Reshaping a nanobody against a PF12512 family protein

The target is a PF12512 family protein from Burkholderiaceae, or possibly one domain of it: MNEYTITDIENAINYWRSRQAATDDFAVCPRARVLADVYGPMIYHQRERVDARNLTAEQNEAIGLALAQKELF

The starting design is a nanobody of 118 residues: QVQLQESGGGLVQAGGSLRLSCAASAAIFRSYFMGWYRQAPGKERAAAAAAFPTGFTYAADSVKGRFTISRDNAKNTVYLQMNSLKPEDTAVYYCAAGFVLSSPPDYWGQGTQVTVSS

The predicted pose of the binder on its target:
């Protein structure tokens, strides 16, 4: 997949947050955090889509794993 | 329990200005978008403006150009500068912290009343 929608990014963030274990701080899953770096600019620039080729490997992995899990349900 | 502490509401005439403040813990401030939701009488609570830790901002179309949101990293505080206020801006304003705008925020302040008289 060469493109993700803003809904894909939101779903991926929510997926990783739902798997975050509680800690003594407000724990933020590293994968949810790296996706926030995609999400913020999309909101600011009113972009509905982002090209996967413009994302880091870590960002693409986080999105891909989250969306694959959603497909299995 | 970690709380959002907001202040700055009140009564103002149309065309006037107010500045809202919201202090948060360092952990919330560093990781969450922080912003302001508002609830007008008889309406659902809706996002007005938000600031992300990366510096990017969001503003609803109804307040663009009039409301400016900013972050003070030294004080872990977000500010909402509201200019050119209209009676339609009358609402309870809630500081909030979350991750995605399409989902409810994880943390809420107690709310502060803003009343704009004609």
């Amino acid at each position: 997949m060469n493109e993700y929608t803003i809904t894909d990014i939101e779903n991926a963030i929510n997926y990783w947050r739902s798997r975050q274990a509680a800690t003594d701080d407000f724990a933020v899953c590293p994968r949810a955090r790296v996706l926030a770096d995609v999400y913020g600019p999309m909101i600011y620039h009113q972009r509905e889509r982002v090209d996967a080729r413009n994302l880091t490997a870590e960002q693409n992995e986080a999105i891909g794993l989250a969306l694959a899990q959603k497909e299995l349900f | 329990q970690v709380q959002l502490q907001e202040s700055g509401g009140g009564l103002v005439q149309a065309g006037g200005s107010l500045r809202l403040s919201c202090a948060a813990s360092a952990a919330i401030f560093r990781s969450y978008f922080m912003g302001w939701y508002r609830q007008a009488p008889g309406k659902e609570r809706a996002a007005a403006a938000a600031a992300f830790p990366t510096g990017f901002t969001y503003a609803a179309d109804s307040v663009k150009g009039r409301f400016t949101i900013s972050r003070d990293n030294a004080k872990n505080t977000v500010y909402l500068q509201m200019n050119s206020l209209k009676p339609e801006d009358t609402a309870v304003y809630y500081c909030a912290a979350g991750f995605v705008l399409s989902s409810p925020p994880d943390y809420w302040g107690q709310g502060t009343q803003v009343t704009v008289s004609s």

The site is mostly helical. The nanobody's CDR3 loop lies against target residues E10, I13, N14 and R17 and reaches Y39, while CDR2 covers the target helix running from Y39 to Y44. CDR1 meets the target's R33 and a loop carrying F26. Residues are numbered sequentially along each chain, not by an antibody scheme. Every structure and binding effect here is a computer prediction, not a measurement. Each variant makes its substitutions in the best design so far and is compared with it.

What do T54N and F56Y in CDR2 do together with V100I in CDR3? Predicted affinity increases, and all three are carried forward. N54 grazes the target's P41 as well as D37, and Y56 covers target G40, P41 and Y44 just as phenylalanine did. I100 keeps target E10 and I13 but leaves Y39. These modest shifts do not single out a cause.

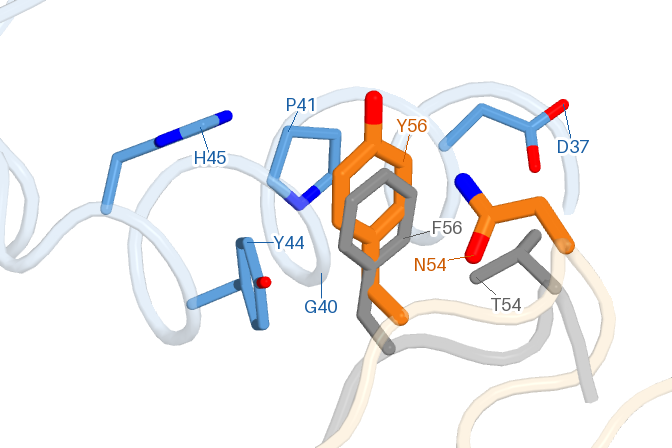
F56Y and T54N near target D37, G40, P41 and Y44, with old side chains gray, new ones orange and target residues blue. Dashes in these pictures mark polar contacts in a single prediction; the description keeps to bonds found in a majority of the models.

How does the design take I28V, F52P and T57S? It is far less likely to bind, by the model, which cannot place it reliably. Binder I28 lay against target F26, and T57 only brushed target Y44. F52 covered target Y39, G40 and I43, so replacing its ring with a backbone-constraining proline is a plausible but unproven cause.

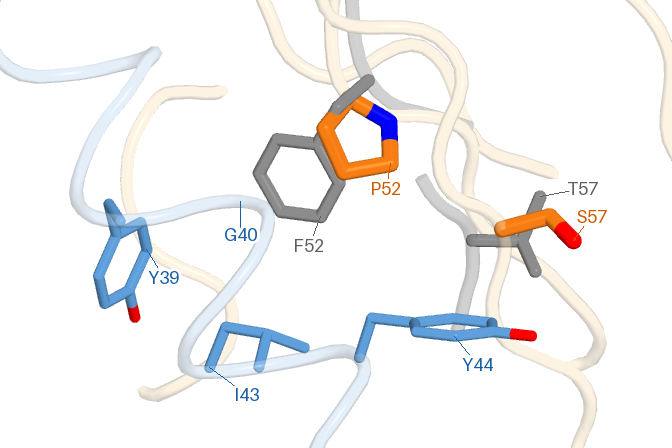
F52P and T57S beside target Y39, G40, I43 and Y44.

What about F52V, N54H and S102Y? Predicted binding is greatly reduced, with no dependable arrangement of the complex. Valine may be too short to replace the ring at position 52. However, S102Y also removes the serine that hydrogen bonded to target E10, and histidine adds bulk near target D37.

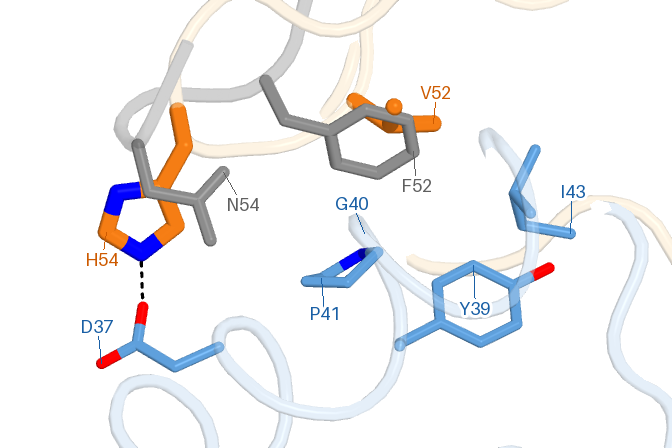
F52V and N54H with target D37, Y39, G40, P41 and I43.

What happens when N54T alone restores the original threonine? Predicted affinity decreases. Position 54 still skims target D37 but loses P41, and the backbone of binder R30 loses a hydrogen bond to target R33. Asparagine is therefore favored over threonine here, perhaps for how it seats the neighboring loops.

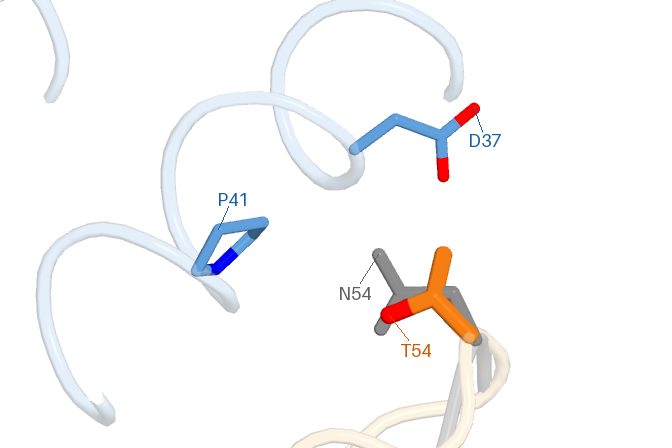
N54T next to target D37 and P41.

How does F99L in CDR3 fare? It is expected to enhance affinity, and it joins the best design so far. Leucine keeps the contacts with target I13, R17 and V28 and gives up those with A32 and A36, while binder I100 now reaches target N14. The smaller hydrophobic side chain may let the loop settle better, despite touching less.

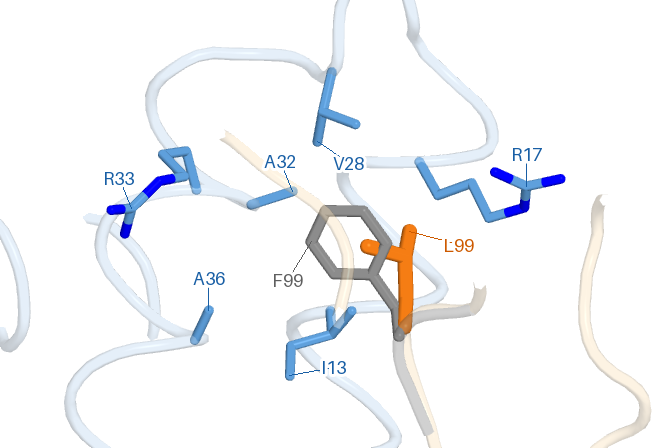
F99L among target I13, R17, V28, A32 and A36.

What does Y58M do in CDR2? Predicted affinity decreases sharply, and the model finds no convincing placement. The tyrosine rested against target I43. Since this is the only substitution, it suggests that a flexible methionine cannot replace the ring, whether at the interface or in supporting the loop.

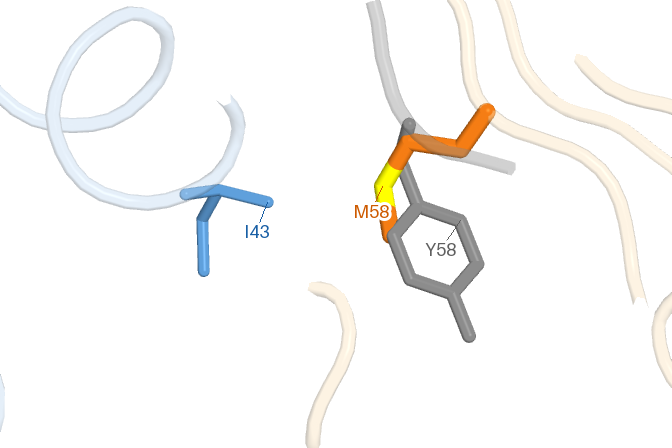
Y58M beside target I43.

What follows from S31D, F52W and S103Q, one in each CDR? Predicted binding is improved, and all three are kept. Where serine simply lay against target V28, D31 also hydrogen bonds to its backbone and forms a salt bridge with target R33. W52 sets a larger ring over target Y39, G40 and I43, a flat fit that glycine's lack of a side chain should allow. Q103 hydrogen bonds to target N14 and R17, where the shorter serine had no stable partner. Any of these could contribute.

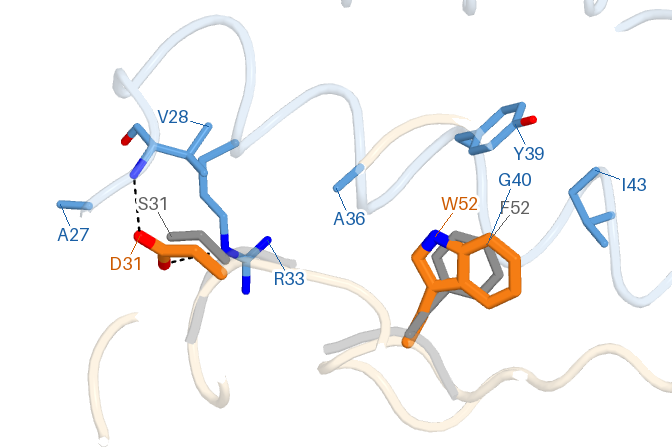
F52W and S31D with target V28, R33, Y39, G40 and I43.

What is the effect of D31L with S102Y? The pair is expected to reduce affinity. L31 lies against target A32 and R33 but can form neither the salt bridge nor the hydrogen bond to target V28. Y102 finds no lasting partner in place of serine's bond to target E10. Binder Q3, A27 and I28 also leave target F26, so the cost could lie in several places.

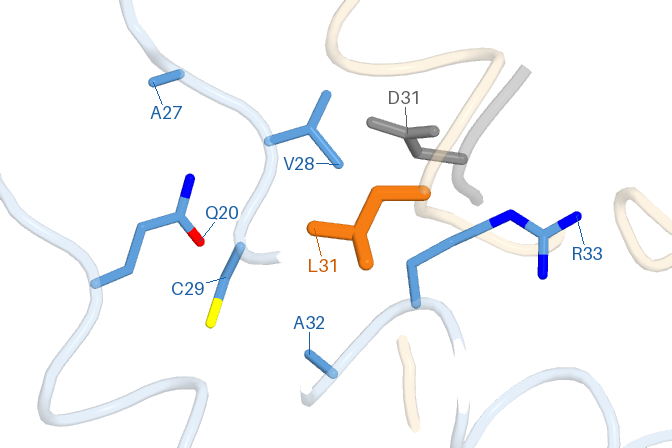
D31L near target V28, A32 and R33.

Where do W52F, N54D and Q103S lead? To a large drop in predicted affinity. F52 touches the same target residues as tryptophan, but S103 only grazes target N14, giving up glutamine's hydrogen bonds. D54 puts a negative charge close to the target's D37, and that repulsion probably adds to the cost of the two reversions.

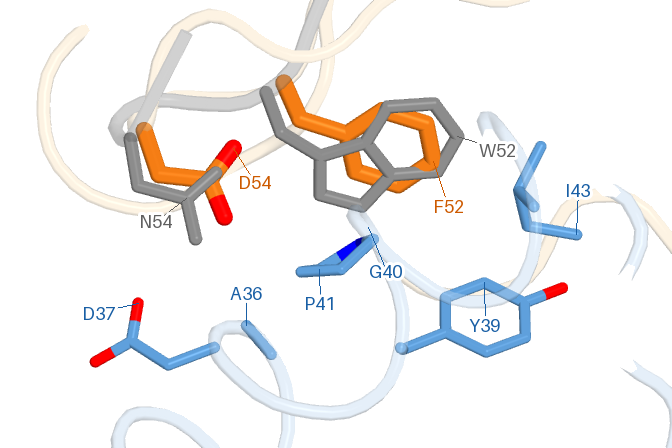
W52F and N54D with target D37, Y39, G40 and I43.

How about D31M with L99G? Predicted binding is much reduced. M31 loses the salt bridge to target R33 and hardly reaches target V28. Glycine leaves nothing to fill the space that leucine occupied between target I13, R17 and V28. Binder Y32 picks up contacts nearby, apparently too little to compensate.

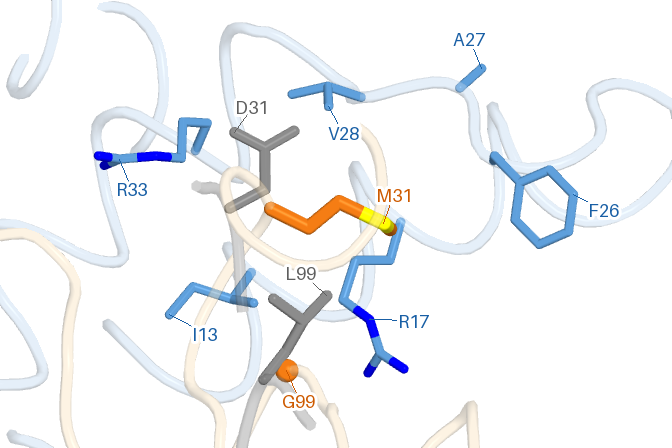
L99G and D31M with target I13, R17, V28 and R33.

What comes of Y32D, N54Y and I100V? The variant is much less likely to bind, by the model, and has no well-defined pose. Y32D swaps a ring resting on the nonpolar target V28 for a charge, while N54Y adds bulk near target D37. I100V shortens a side chain lying against target E10, I13 and N14, though the starting design accommodated valine there.

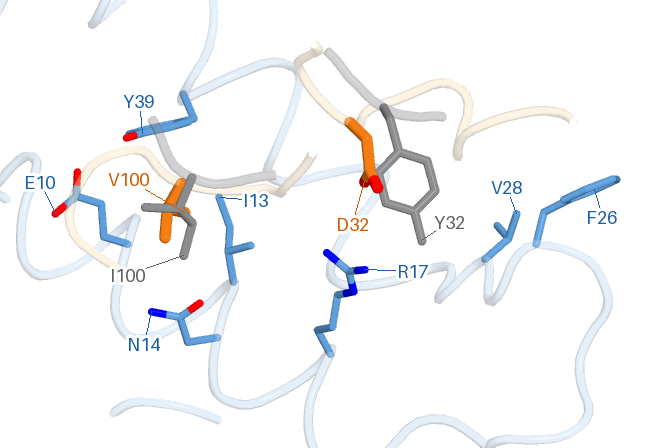
I100V and Y32D near target E10, I13, N14 and V28.

What does N54W do alongside Y56F? Predicted affinity decreases steeply. F56 keeps tyrosine's contacts with target G40, P41 and Y44, whereas W54, for all its size, only skims target R33 and D37. Binder P53 leaves target R33, and binder L101 stops resting on target Y39 and I43. The bulky tryptophan may be displacing the loops.

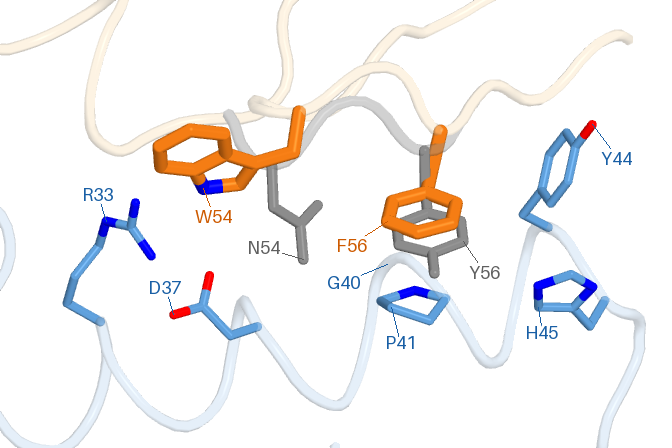
Y56F and N54W with target R33, D37, G40, P41 and Y44.

What about Y56L by itself? It is expected to reduce affinity greatly. Leucine holds on to target P41 and Y44 but loses G40, and binder P53 loses target R33. The branched side chain may fit this shallow surface less well than a flat ring.

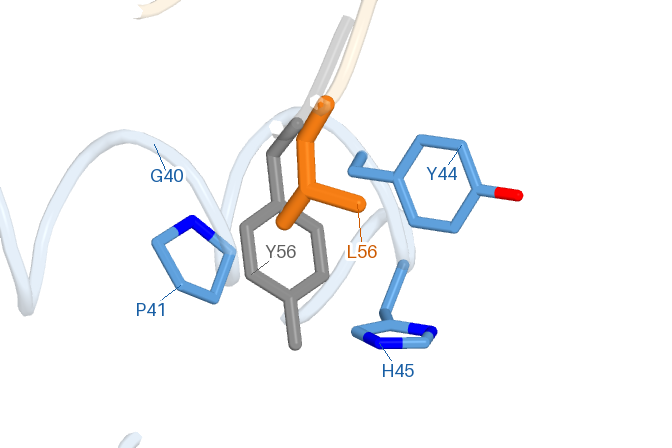
Y56L beside target G40, P41 and Y44.

How do Y56E and D106L fare together? Predicted binding is reduced. E56 still reaches target G40, P41 and Y44, but brings a charge to a largely nonpolar patch. L106 lies against target R17 without aspartate's salt bridge, and binder A27 and I28 leave target F26. Either substitution could be responsible.

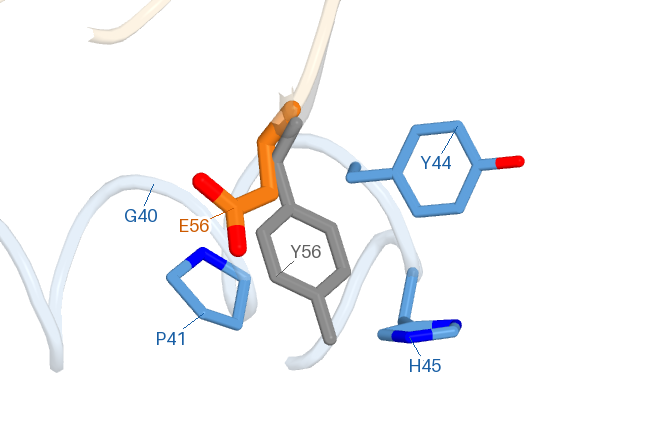
Y56E against target G40, P41 and Y44.

What if Y56G removes that side chain entirely? Predicted affinity decreases. Glycine loses target P41 and makes only glancing contact with G40 and Y44, which suggests that covering this patch helps. The penalty is smaller than with leucine, a difference the contacts do not explain.

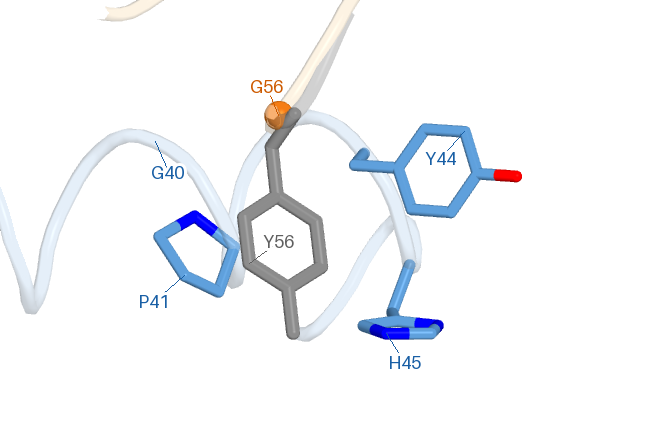
Y56G next to target G40, P41 and Y44.

What happens when Y56F and Y107F each remove a hydroxyl? Predicted affinity increases, and both are carried forward. F56 stays on target G40, P41 and Y44, and F107 stays on target F26, so neither hydroxyl seems needed. In CDR1, Y32 gains a hydrogen bond to the backbone of target F26, and binder A27 shifts from F26 to target D25. The gain cannot be assigned to either substitution alone.

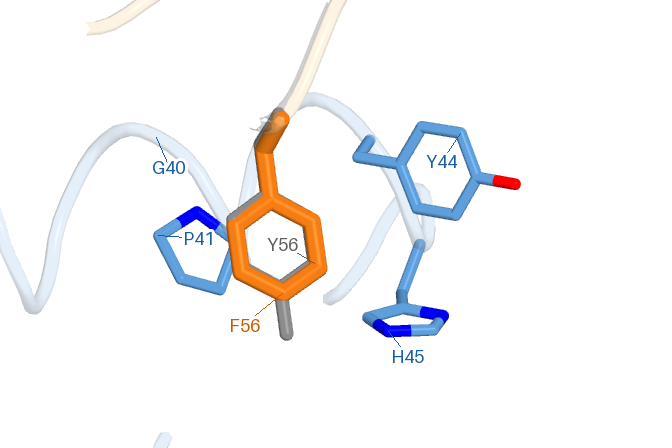
Y56F beside target G40, P41 and Y44.

How does CDR3 respond to I100F, L101E and D106Y? Predicted binding is greatly reduced, and the model cannot settle on a complex. I100F adds bulk where isoleucine met target E10, I13 and N14, and D106Y removes the charge paired with target R17. L101E puts a charge where leucine lay on the hydrophobic target I43, with its backbone bonded to target Y39.

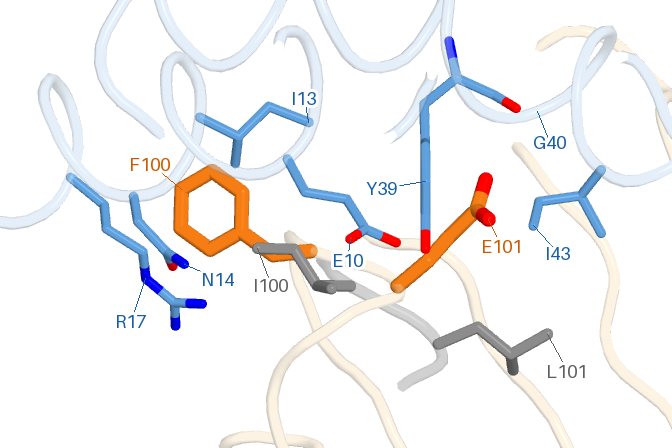
I100F and L101E, overlaid on the earlier design's pose, with target E10, I13, N14, Y39 and I43.

What do I28V, Q103L and D106Y do? Predicted binding is essentially unchanged, so they are not adopted. Binder position 28 stays at the fringe, brushing target D25 instead of F26. L103 loses the hydrogen bond to target N14, and Y106 trades the salt bridge for simple contact with target R17. A new hydrogen bond from binder Y32 to R17 may offset these losses.

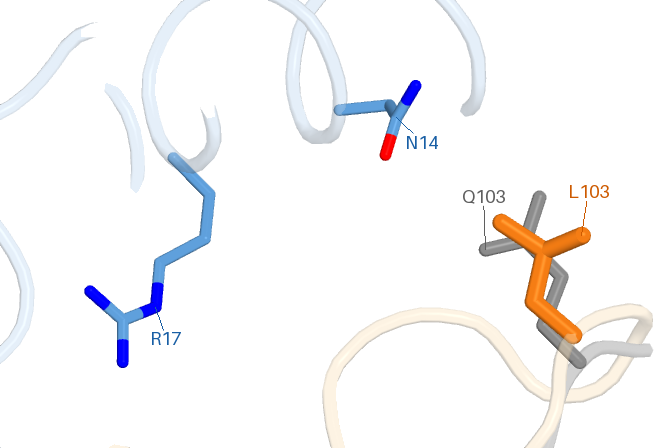
Q103L near target N14 and R17.

And N54I with F56T? Predicted affinity stays about the same, and the best design so far stands. I54 rests against target D37 and P41, which asparagine only grazed. T56 keeps target P41 and Y44 and hydrogen bonds to the backbone of G40. In this pairing, then, position 56 can do without a ring.

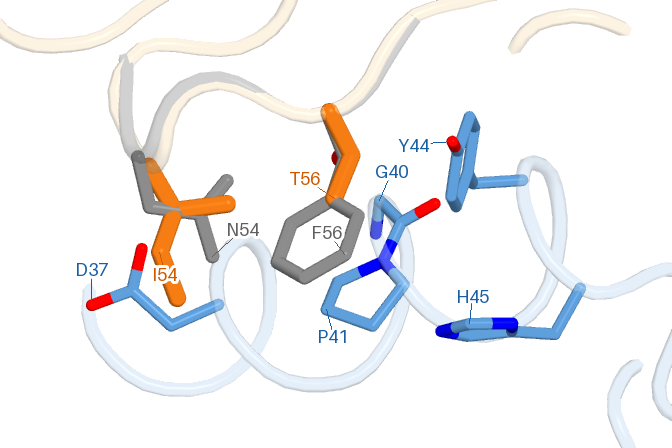
F56T and N54I with target D37, G40, P41 and Y44.

The best design overall carries S31D, F52W, T54N, F99L, V100I, S103Q and Y107F, with position 56 back at its original phenylalanine. It is expected to bind far better than the start, and its interface is modelled with confidence: QVQLQESGGGLVQAGGSLRLSCAASAAIFRDYFMGWYRQAPGKERAAAAAAWPNGFTYAADSVKGRFTISRDNAKNTVYLQMNSLKPEDTAVYYCAAGLILSQPPDFWGQGTQVTVSS

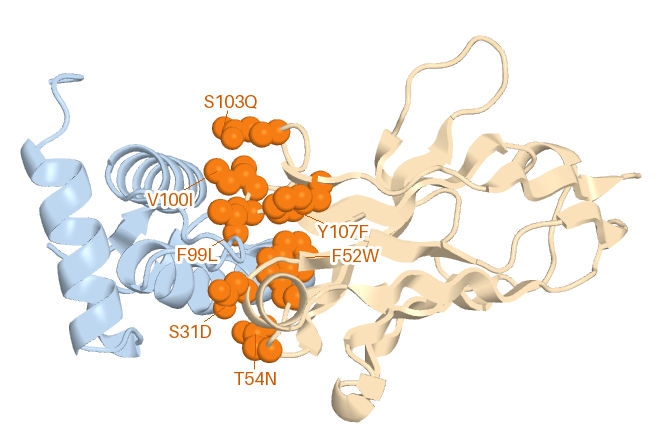
The final complex, with the target pale blue, the binder pale orange and side chains that differ from the start as orange spheres.

What does this target want from a binder? The predictions favor broad nonpolar cover of its Y39 to Y44 helix, supplied by binder W52, F56, Y58 and L101. Position 56 does well with a ring and accepts threonine alongside I54, but leucine or glycine there lowers predicted affinity. Around target I13, they favor medium-sized hydrophobic side chains, with leucine preferred to phenylalanine at binder position 99 and isoleucine serving at 100. Binder Y32 and F107 bring rings to the target loop holding F26 and V28.

Among polar contacts, the predictions favor binder D31 facing target R33 and asparagine over threonine at position 54. Binder Q103 and D106 pair with target N14 and R17, though both can be replaced with little predicted cost in at least one combination. The substitutions to avoid are methionine at 58 and, judging only from combined variants, small side chains at 52, glycine at 99, nonpolar replacements for D31, and an acid or a bulky ring at 54 beside the target's D37.